Student: How does a binder grip a site where aromatic rings and a methionine lie among charged side chains? The target is a cyclophilin-like domain-containing protein: MQRPALIPAAIPPAIRRLCTGAALVLLSGAAGAQAMPLKIRILVGEHTLHATLEDSAAARDFASLLPLSLVLEDYAATEKIAMLPRRLDVSAAPRASTPQPGDVSYYAPWGNLALFHKPFERSPGLVRLGRIEGGVAWLRQPGKLAVRLEAVPAAVP

The starting binder is a nanobody: QVQLQESGGGLVQAGGSLRLSCAASGRTSSIKIMGWFRQAPGKEREFVTAIFVSGGSTNYADSVKGRFTISRDNAKNTAYLQMNSLKPEDTAVYYCAGPTPPTYLTEDRFQYWGQGTQVTVSS

This is the structural model for those sequences.
């Protein structure tokens, strides 16, 4: 409850007030801080790697496509790419992002997944979905790379 | 450098079909994805469909799924767009394109677009 600032000046006598107390509604969201980051596995040959997806509508939409088998291809010197089977809903996403090594991103103009292993400039239409764990050296090998992406079930102690 | 040349546009009645072609020439080994965008009068250019050159994976805008089919002849470096069950709202200039990669967004705008071909669907 904060102090009211100031009381207004005199009110004309013939005016009836219709204001019946503005209720300060404290949103007691029972939202516990229970956000569990969505994790995915990246199967590459005999290796299993991991990434953590953001808590965003675009990242959840991407997760709904899993499992996926993709062939990643080199694109520019900075990333590997693969087409997704459909376009993601990015209506709530920032309009651009600045790629960093380890980013799992979606390039909205073409509907492709992009896995970055080098940084680049802020790029319109690029939507970050998550981050690769444990480094990106495996992305830097030249050529096509067959991968399988799978959601990781919620952790069980 | 890559040049893209579209062909096959024209006037067609609603319910009809057209097939667009996009022939690529020049440094075609740099093309990883080919696709089609369209621009109707007074609207922004919108994605229609794309195909991965290497694996043939495709993606379609929801408005054209089931009616349009993209394909590619690797020997001719040519992409095709088969458009069936055409509707008046498909009227647009159709552009063949290759991707603008994030690392070259501002510098790729001239090398990966065709000149466009008009498709007009009369009701």
């Amino acid at each position: 409850m904060q102090r009211p600032a100031l009381i207004p000046a005199a009110i004309p006598p013939a005016i009836r007030r219709l204001c019946t107390g503005a209720a300060l509604v404290l949103l007691s969201g029972a939202a516990g801080a229970q956000a569990m980051p969505l994790k995915i596995r990246i199967l590459v040959g005999e290796h299993t790697l991991h990434a953590t997806l953001e808590d965003s509508a675009a990242a959840r939409d991407f997760a709904s496509l899993l499992p996926l088998s993709l062939v990643l291809e080199d694109y520019a010197a900075t990333e590997k790419i693969a087409m997704l089977p459909r376009r993601l809903d990015v209506s709530a996403a920032p309009r651009a992002s600045t790629p960093q090594p380890g980013d799992v991103s979606y390039y909205a103009p073409w509907g492709n997944l992009a896995l970055f292993h080098k940084p680049f400039e802020r790029s319109p239409g690029l939507v970050r979905l998550g981050r690769i764990e444990g480094g990106v050296a495996w992305l830097r090998q030249p050529g096509k790379l067959a991968v399988r992406l799978e959601a990781v079930p919620a952790a069980v102690p | 450098q890559v040049q893209l040349q579209e062909s096959g546009g024209g006037l067609v009645q609603a319910g009809g079909s057209l097939r667009l072609s996009c022939a690529a020439s020049g440094r075609t080994s740099s093309i990883k994805i080919m696709g089609w965008f369209r621009q109707a009068p007074g609207k922004e250019r919108e994605f229609v469909t794309a195909i991965f050159v290497s694996g043939g994976s495709t993606n379609y805008a929801d408005s054209v799924k089931g009616r349009f089919t993209i394909s590619r002849d690797n020997a001719k470096n040519t992409a095709y767009l088969q458009m069936n069950s055409l509707k008046p709202e498909d009227t647009a200039v159709y552009y063949c394109a290759g991707p603008t990669p994030p690392t070259y967004l501002t510098e790729d705008r001239f090398q990966y677009w065709g000149q466009g071909t008009q498709v007009t669907v009369s009701s």

Tutor: It has to cover greasy surfaces while leaving polar groups with partners. Every structure and outcome here comes from computation rather than an assay. Numbering runs sequentially along each chain, without an antibody scheme, and mutations are always in the binder.

Student: In CDR2, A50 rests on target W110, and F52 on target I81, A82 and M83. What do A50W and F52Y do?

Tutor: The predicted effect is strongly negative, and no reliable pose emerges. Tryptophan may crowd the site, but either mutation could be responsible. The start remains the current lead.

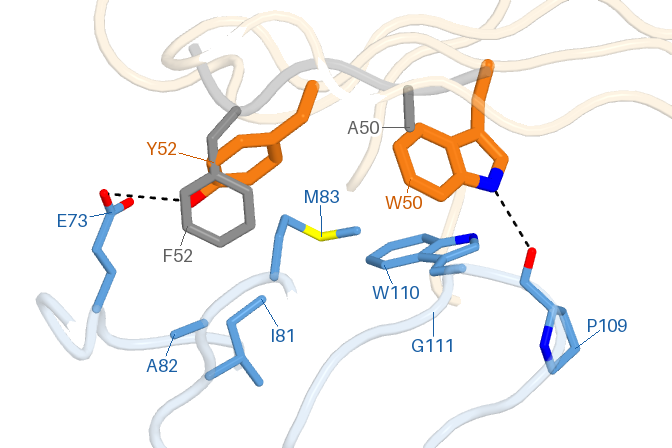
A50W and F52Y near target I81, M83 and W110, with old side chains gray, new ones orange and target residues blue. In every panel, a dashed line is a polar contact in that particular model; the text goes by what most predictions agree on, which may be fewer bonds.

Student: And P101S in CDR3, where proline grazes target Y75?

Tutor: Predicted binding is essentially unchanged, so proline stays. Serine also just brushes that ring, though the pose shifts and binder N59 gains a hydrogen bond to the backbone of target G111.

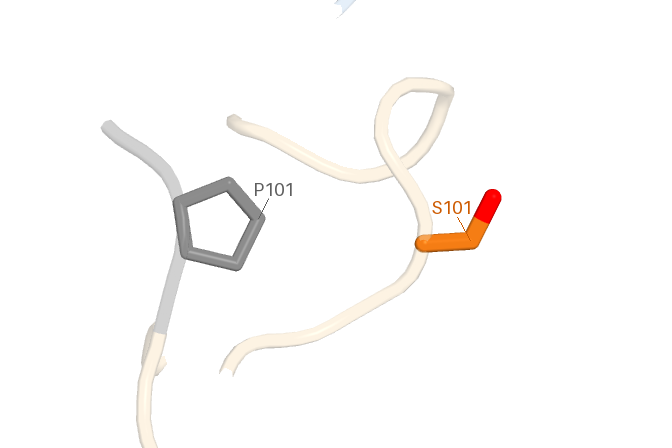
P101S, with no target residue close enough to draw.

Student: What about P101Y with I33V, which shortens a CDR1 side chain lying against target W110?

Tutor: The pair is expected to hurt. The binder's placement becomes uncertain, so contacts cannot tell us why.

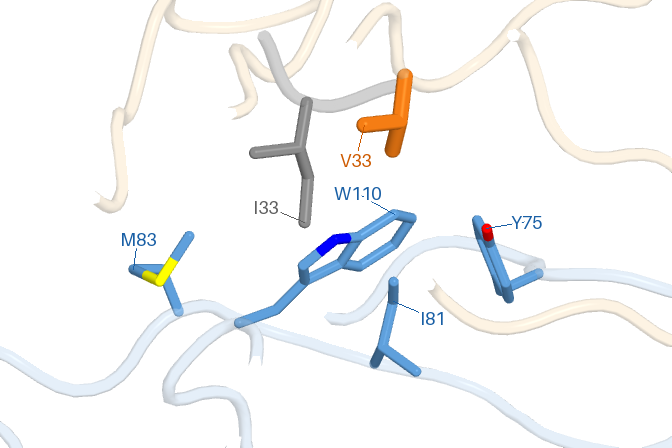
I33V near target Y75, I81, M83 and W110.

Student: Neither Y104 nor F110 in CDR3 touches the target consistently. Do Y104A and F110E matter?

Tutor: Together they are predicted to boost binding, and this design becomes the current lead. Neither new residue makes a lasting contact, leaving the gain unexplained.

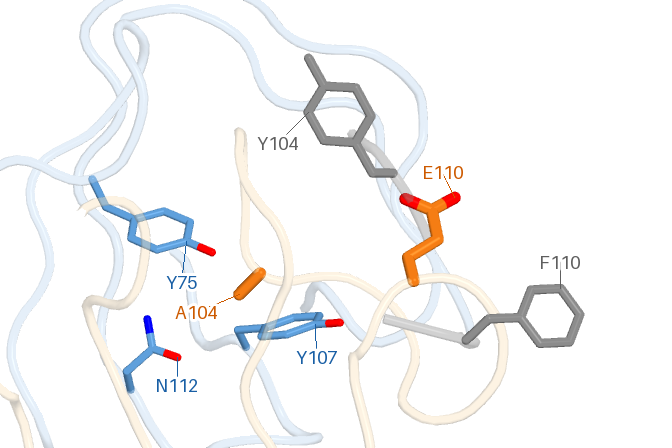
Y104A and F110E with target Y75, Y107 and N112.

Student: Suppose I33Y puts a ring where isoleucine meets target W110?

Tutor: The predicted effect is neutral, and isoleucine stays. Tyrosine reaches target I81, M83, W110 and N112, hydrogen bonding to the last. More contacts need not mean a better design.

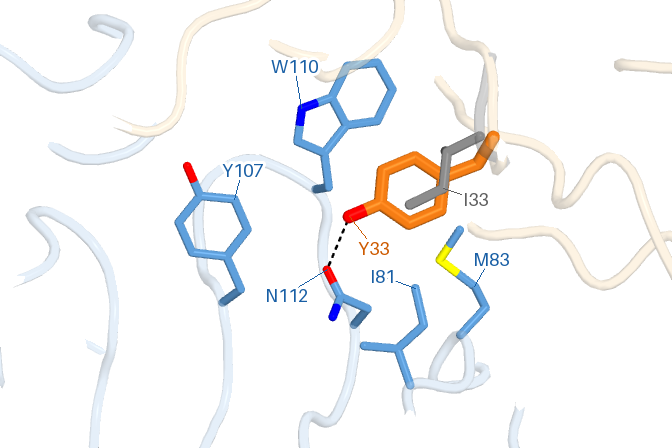
I33Y among target I81, M83, W110 and N112.

Student: N59 in CDR2 touches target M83 and hydrogen bonds to the target's G111 backbone. How does N59L fare?

Tutor: It is predicted to diminish binding. Leucine still meets the methionine, but its side chain cannot hydrogen bond, a likely cost. Binder S54 also loses its bonds to target E73 and K144.

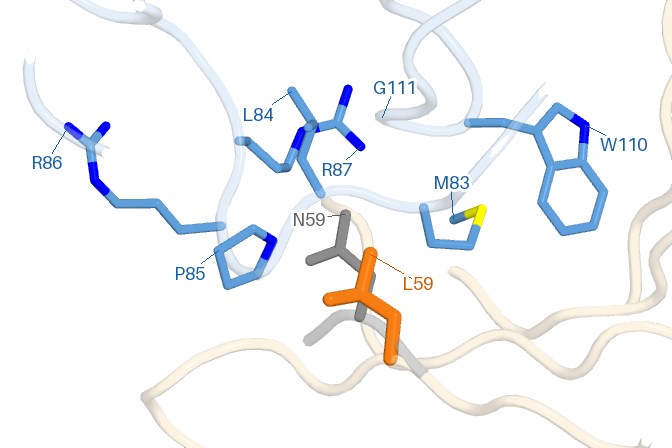
N59L beside target M83 and G111.

Student: What of E107R and D108S, at CDR3 positions without stable target contacts?

Tutor: They are expected to help, and both join the current lead. Binder R107 forms a salt bridge with target E121, binder S108 skims target F120, and binder P101 settles against target Y75. Removing acids near a glutamate plausibly eases repulsion, though neither mutation earns the credit alone.

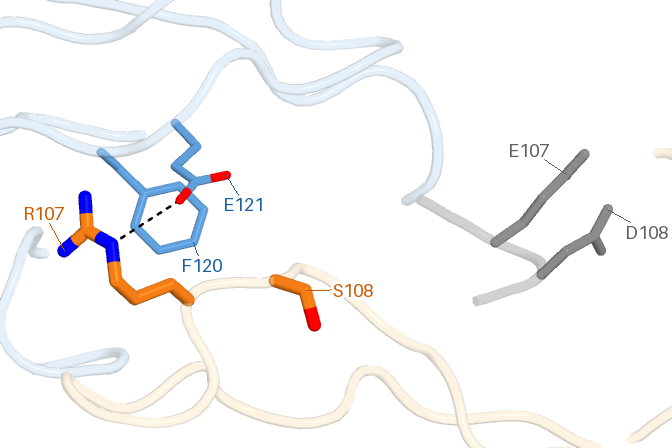
E107R and D108S near target F120 and E121.

Student: R109 in CDR3 forms a salt bridge with target E79, leans on target Y107 and hydrogen bonds to target S123. What happens with R109S?

Tutor: The predicted effect is negative. Serine keeps none of these contacts, probably because it is too short, and binder K32, P102 and Q111 lose contacts too.

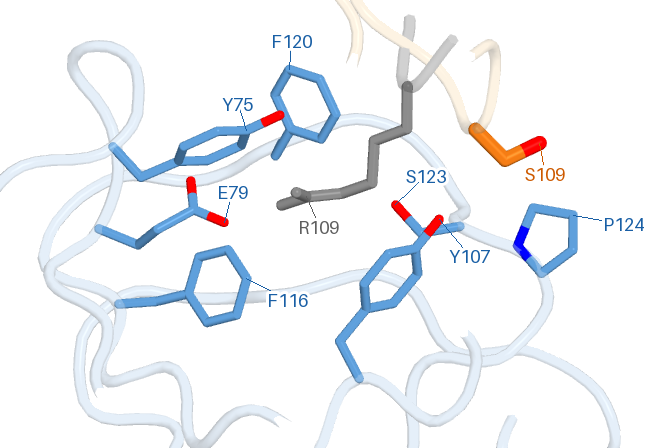
R109S with target E79, Y107 and S123.

Student: Consider S57V in CDR2 with G98Y and P99D in CDR3. Serine touches target M83, glycine grazes target W110, and proline lies against target Y75 and W110.

Tutor: This combination is predicted to boost binding and becomes the current lead. Binder D99 rests against both rings and hydrogen bonds to both, while valine keeps the methionine contact and binder Y98 finds no steady partner. Aspartate may suit the tyrosine hydroxyl and indole NH, but this design cannot separate the mutations.

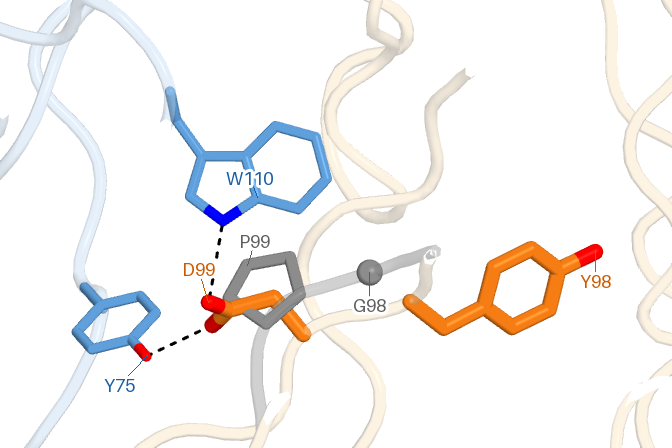
G98Y and P99D with target Y75 and W110.

Student: Binder R109 now touches target Y75 and Y107, hydrogen bonding to the former. What does R109Y do?

Tutor: It is expected to hurt badly. Tyrosine contacts target Y75 and F120 and hydrogen bonds to target E79 and, through its backbone, target R3. Binder Q111 loses its bond to target Y107. Arginine's charge and flexible reach may be what is missing.

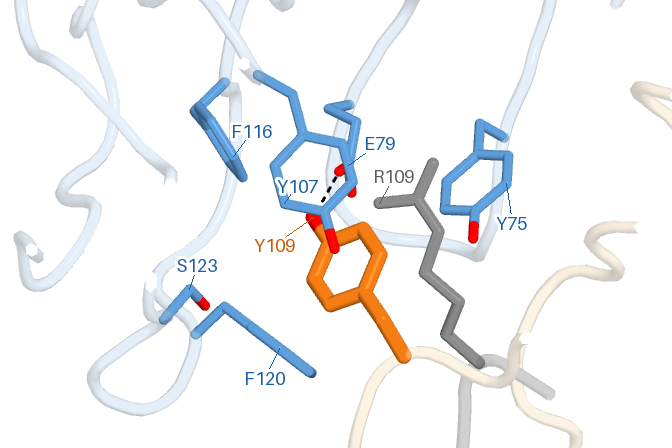
R109Y near target Y75, E79, Y107 and F120.

Student: And R109Y with R107E, where the binder's arginine now only brushes target F120 and E121?

Tutor: Again the predicted effect is strongly negative. Glutamate stays at the margin, tyrosine meets target Y75 and E79, and binder Q111 loses the same bond. R109Y alone could account for this.

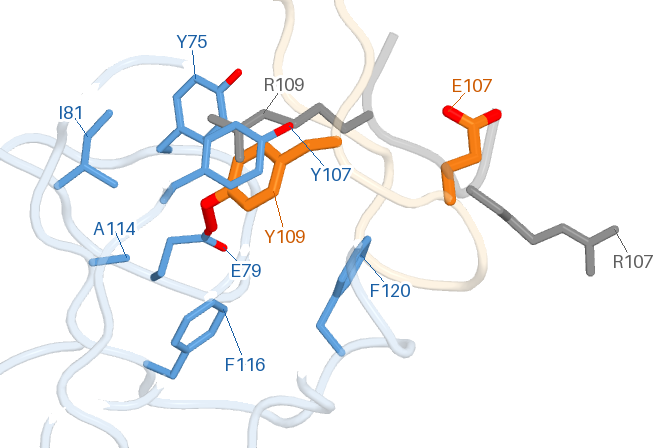
R107E and R109Y with target Y75, E79 and F120.

Student: V57S would restore serine where valine sits against target M83. What then?

Tutor: The predicted effect is positive, so the current lead takes serine back. That contact persists, binder I33 gains target Y75, binder F52 gains target N112, and the binder's G55 backbone bonds to target E73. A smaller, polar residue may let CDR2 settle. The earlier gain therefore probably comes from G98Y, P99D or both.

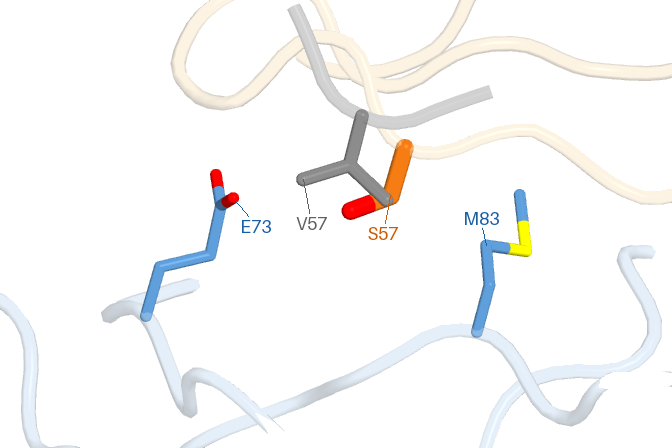
V57S beside target E73 and M83.

Student: How about S54A, S108G and R109Y together? Binder S54, in CDR2, hydrogen bonds to target K144, binder S108 grazes target E121, and the arginine touches target Y75 and Y107.

Tutor: They are predicted to diminish binding sharply. Alanine loses the hydrogen bond and glycine makes only glancing contacts. Tyrosine touches both rings and bonds to target E79, and binder R107 regains its salt bridge. Losing R109 is again a suspect, though the other mutations may contribute.

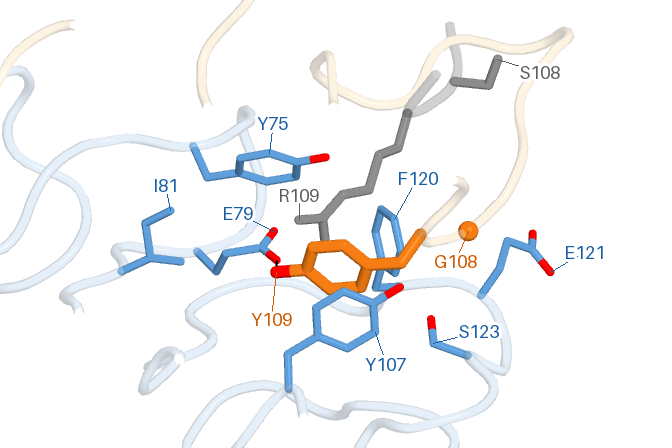
S108G and R109Y near target Y75, E79, Y107 and E121.

Student: T58 in CDR2 skims target M83 and L84, while binder D99 bonds to target Y75 and W110. What about T58I with D99P?

Tutor: The pair is expected to hurt greatly. Isoleucine hardly reaches target M83. Proline offers a backbone bond to target Y75 and touches target W110 without bonding to it. Losing aspartate's polar pairing may matter, but it is not tested alone.

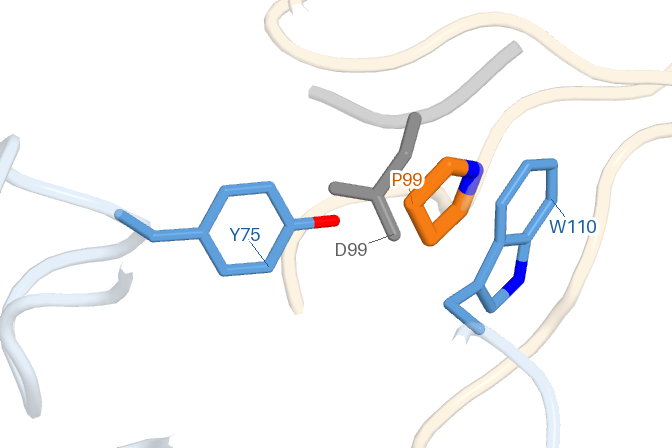
D99P beside target Y75 and W110.

Student: And D99V at that same spot, plus N59D where asparagine meets target M83 and G111?

Tutor: The predicted effect is large and negative, with no dependable pose to inspect. Both mutations replace hydrogen-bonding residues, so either might be to blame.

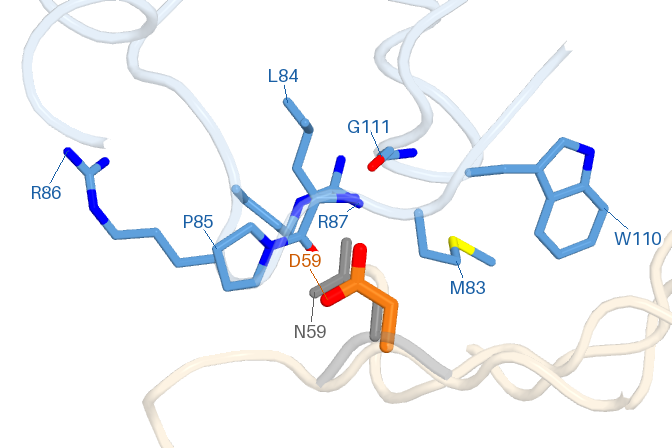
N59D, overlaid on the earlier pose, near target M83 and G111.

Student: Binder I33 and D99 both lie against target Y75 and W110. What do I33G and D99L give?

Tutor: They are predicted to diminish binding severely. Glycine scarcely reaches the tryptophan, and leucine covers both rings without hydrogen bonding. Lost packing and lost polar partners may both count.

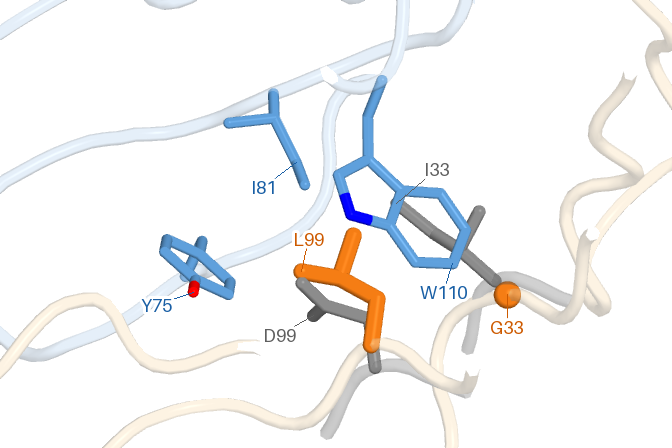
I33G and D99L near target Y75, I81 and W110.

Student: Which design comes out best overall?

Tutor: The one reached through V57S, predicted to bind far better than the start. It carries G98Y, P99D, Y104A, E107R, D108S and F110E: QVQLQESGGGLVQAGGSLRLSCAASGRTSSIKIMGWFRQAPGKEREFVTAIFVSGGSTNYADSVKGRFTISRDNAKNTAYLQMNSLKPEDTAVYYCAYDTPPTALTRSREQYWGQGTQVTVSS

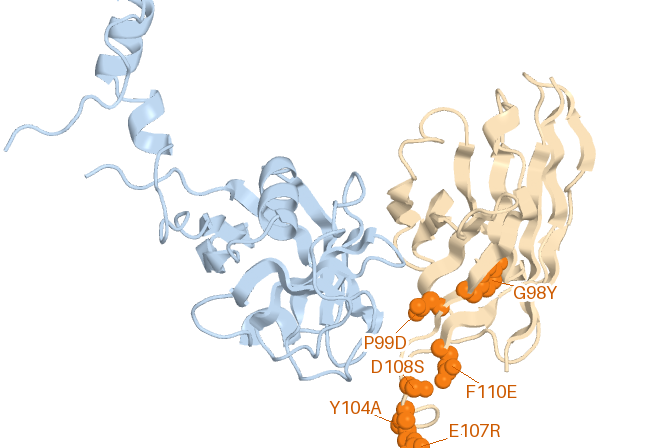
The final complex, with the target pale blue, the binder pale orange and side chains that differ from the start as orange spheres.

Student: So what does this target want from a binder?

Tutor: The predictions favor hydrophobic cover with well-placed polar partners. Binder I33, F37, F47, A50 and A97 surround target W110, while binder F52 covers target I81 through M83. They favor asparagine at binder position 59 for the target's G111 backbone, serine over valine at 57, and arginine at 109 against target Y75 and Y107. Aspartate at binder position 99, bonding to target Y75 and W110, also looks valuable, as does removing the acids at 107 and 108, though that evidence comes from combined mutations.

They disfavor serine or tyrosine at binder position 109 and leucine at 59. Less certainly, they argue against enlarging positions 50 and 52 together, shrinking 33, or making 99 nonpolar.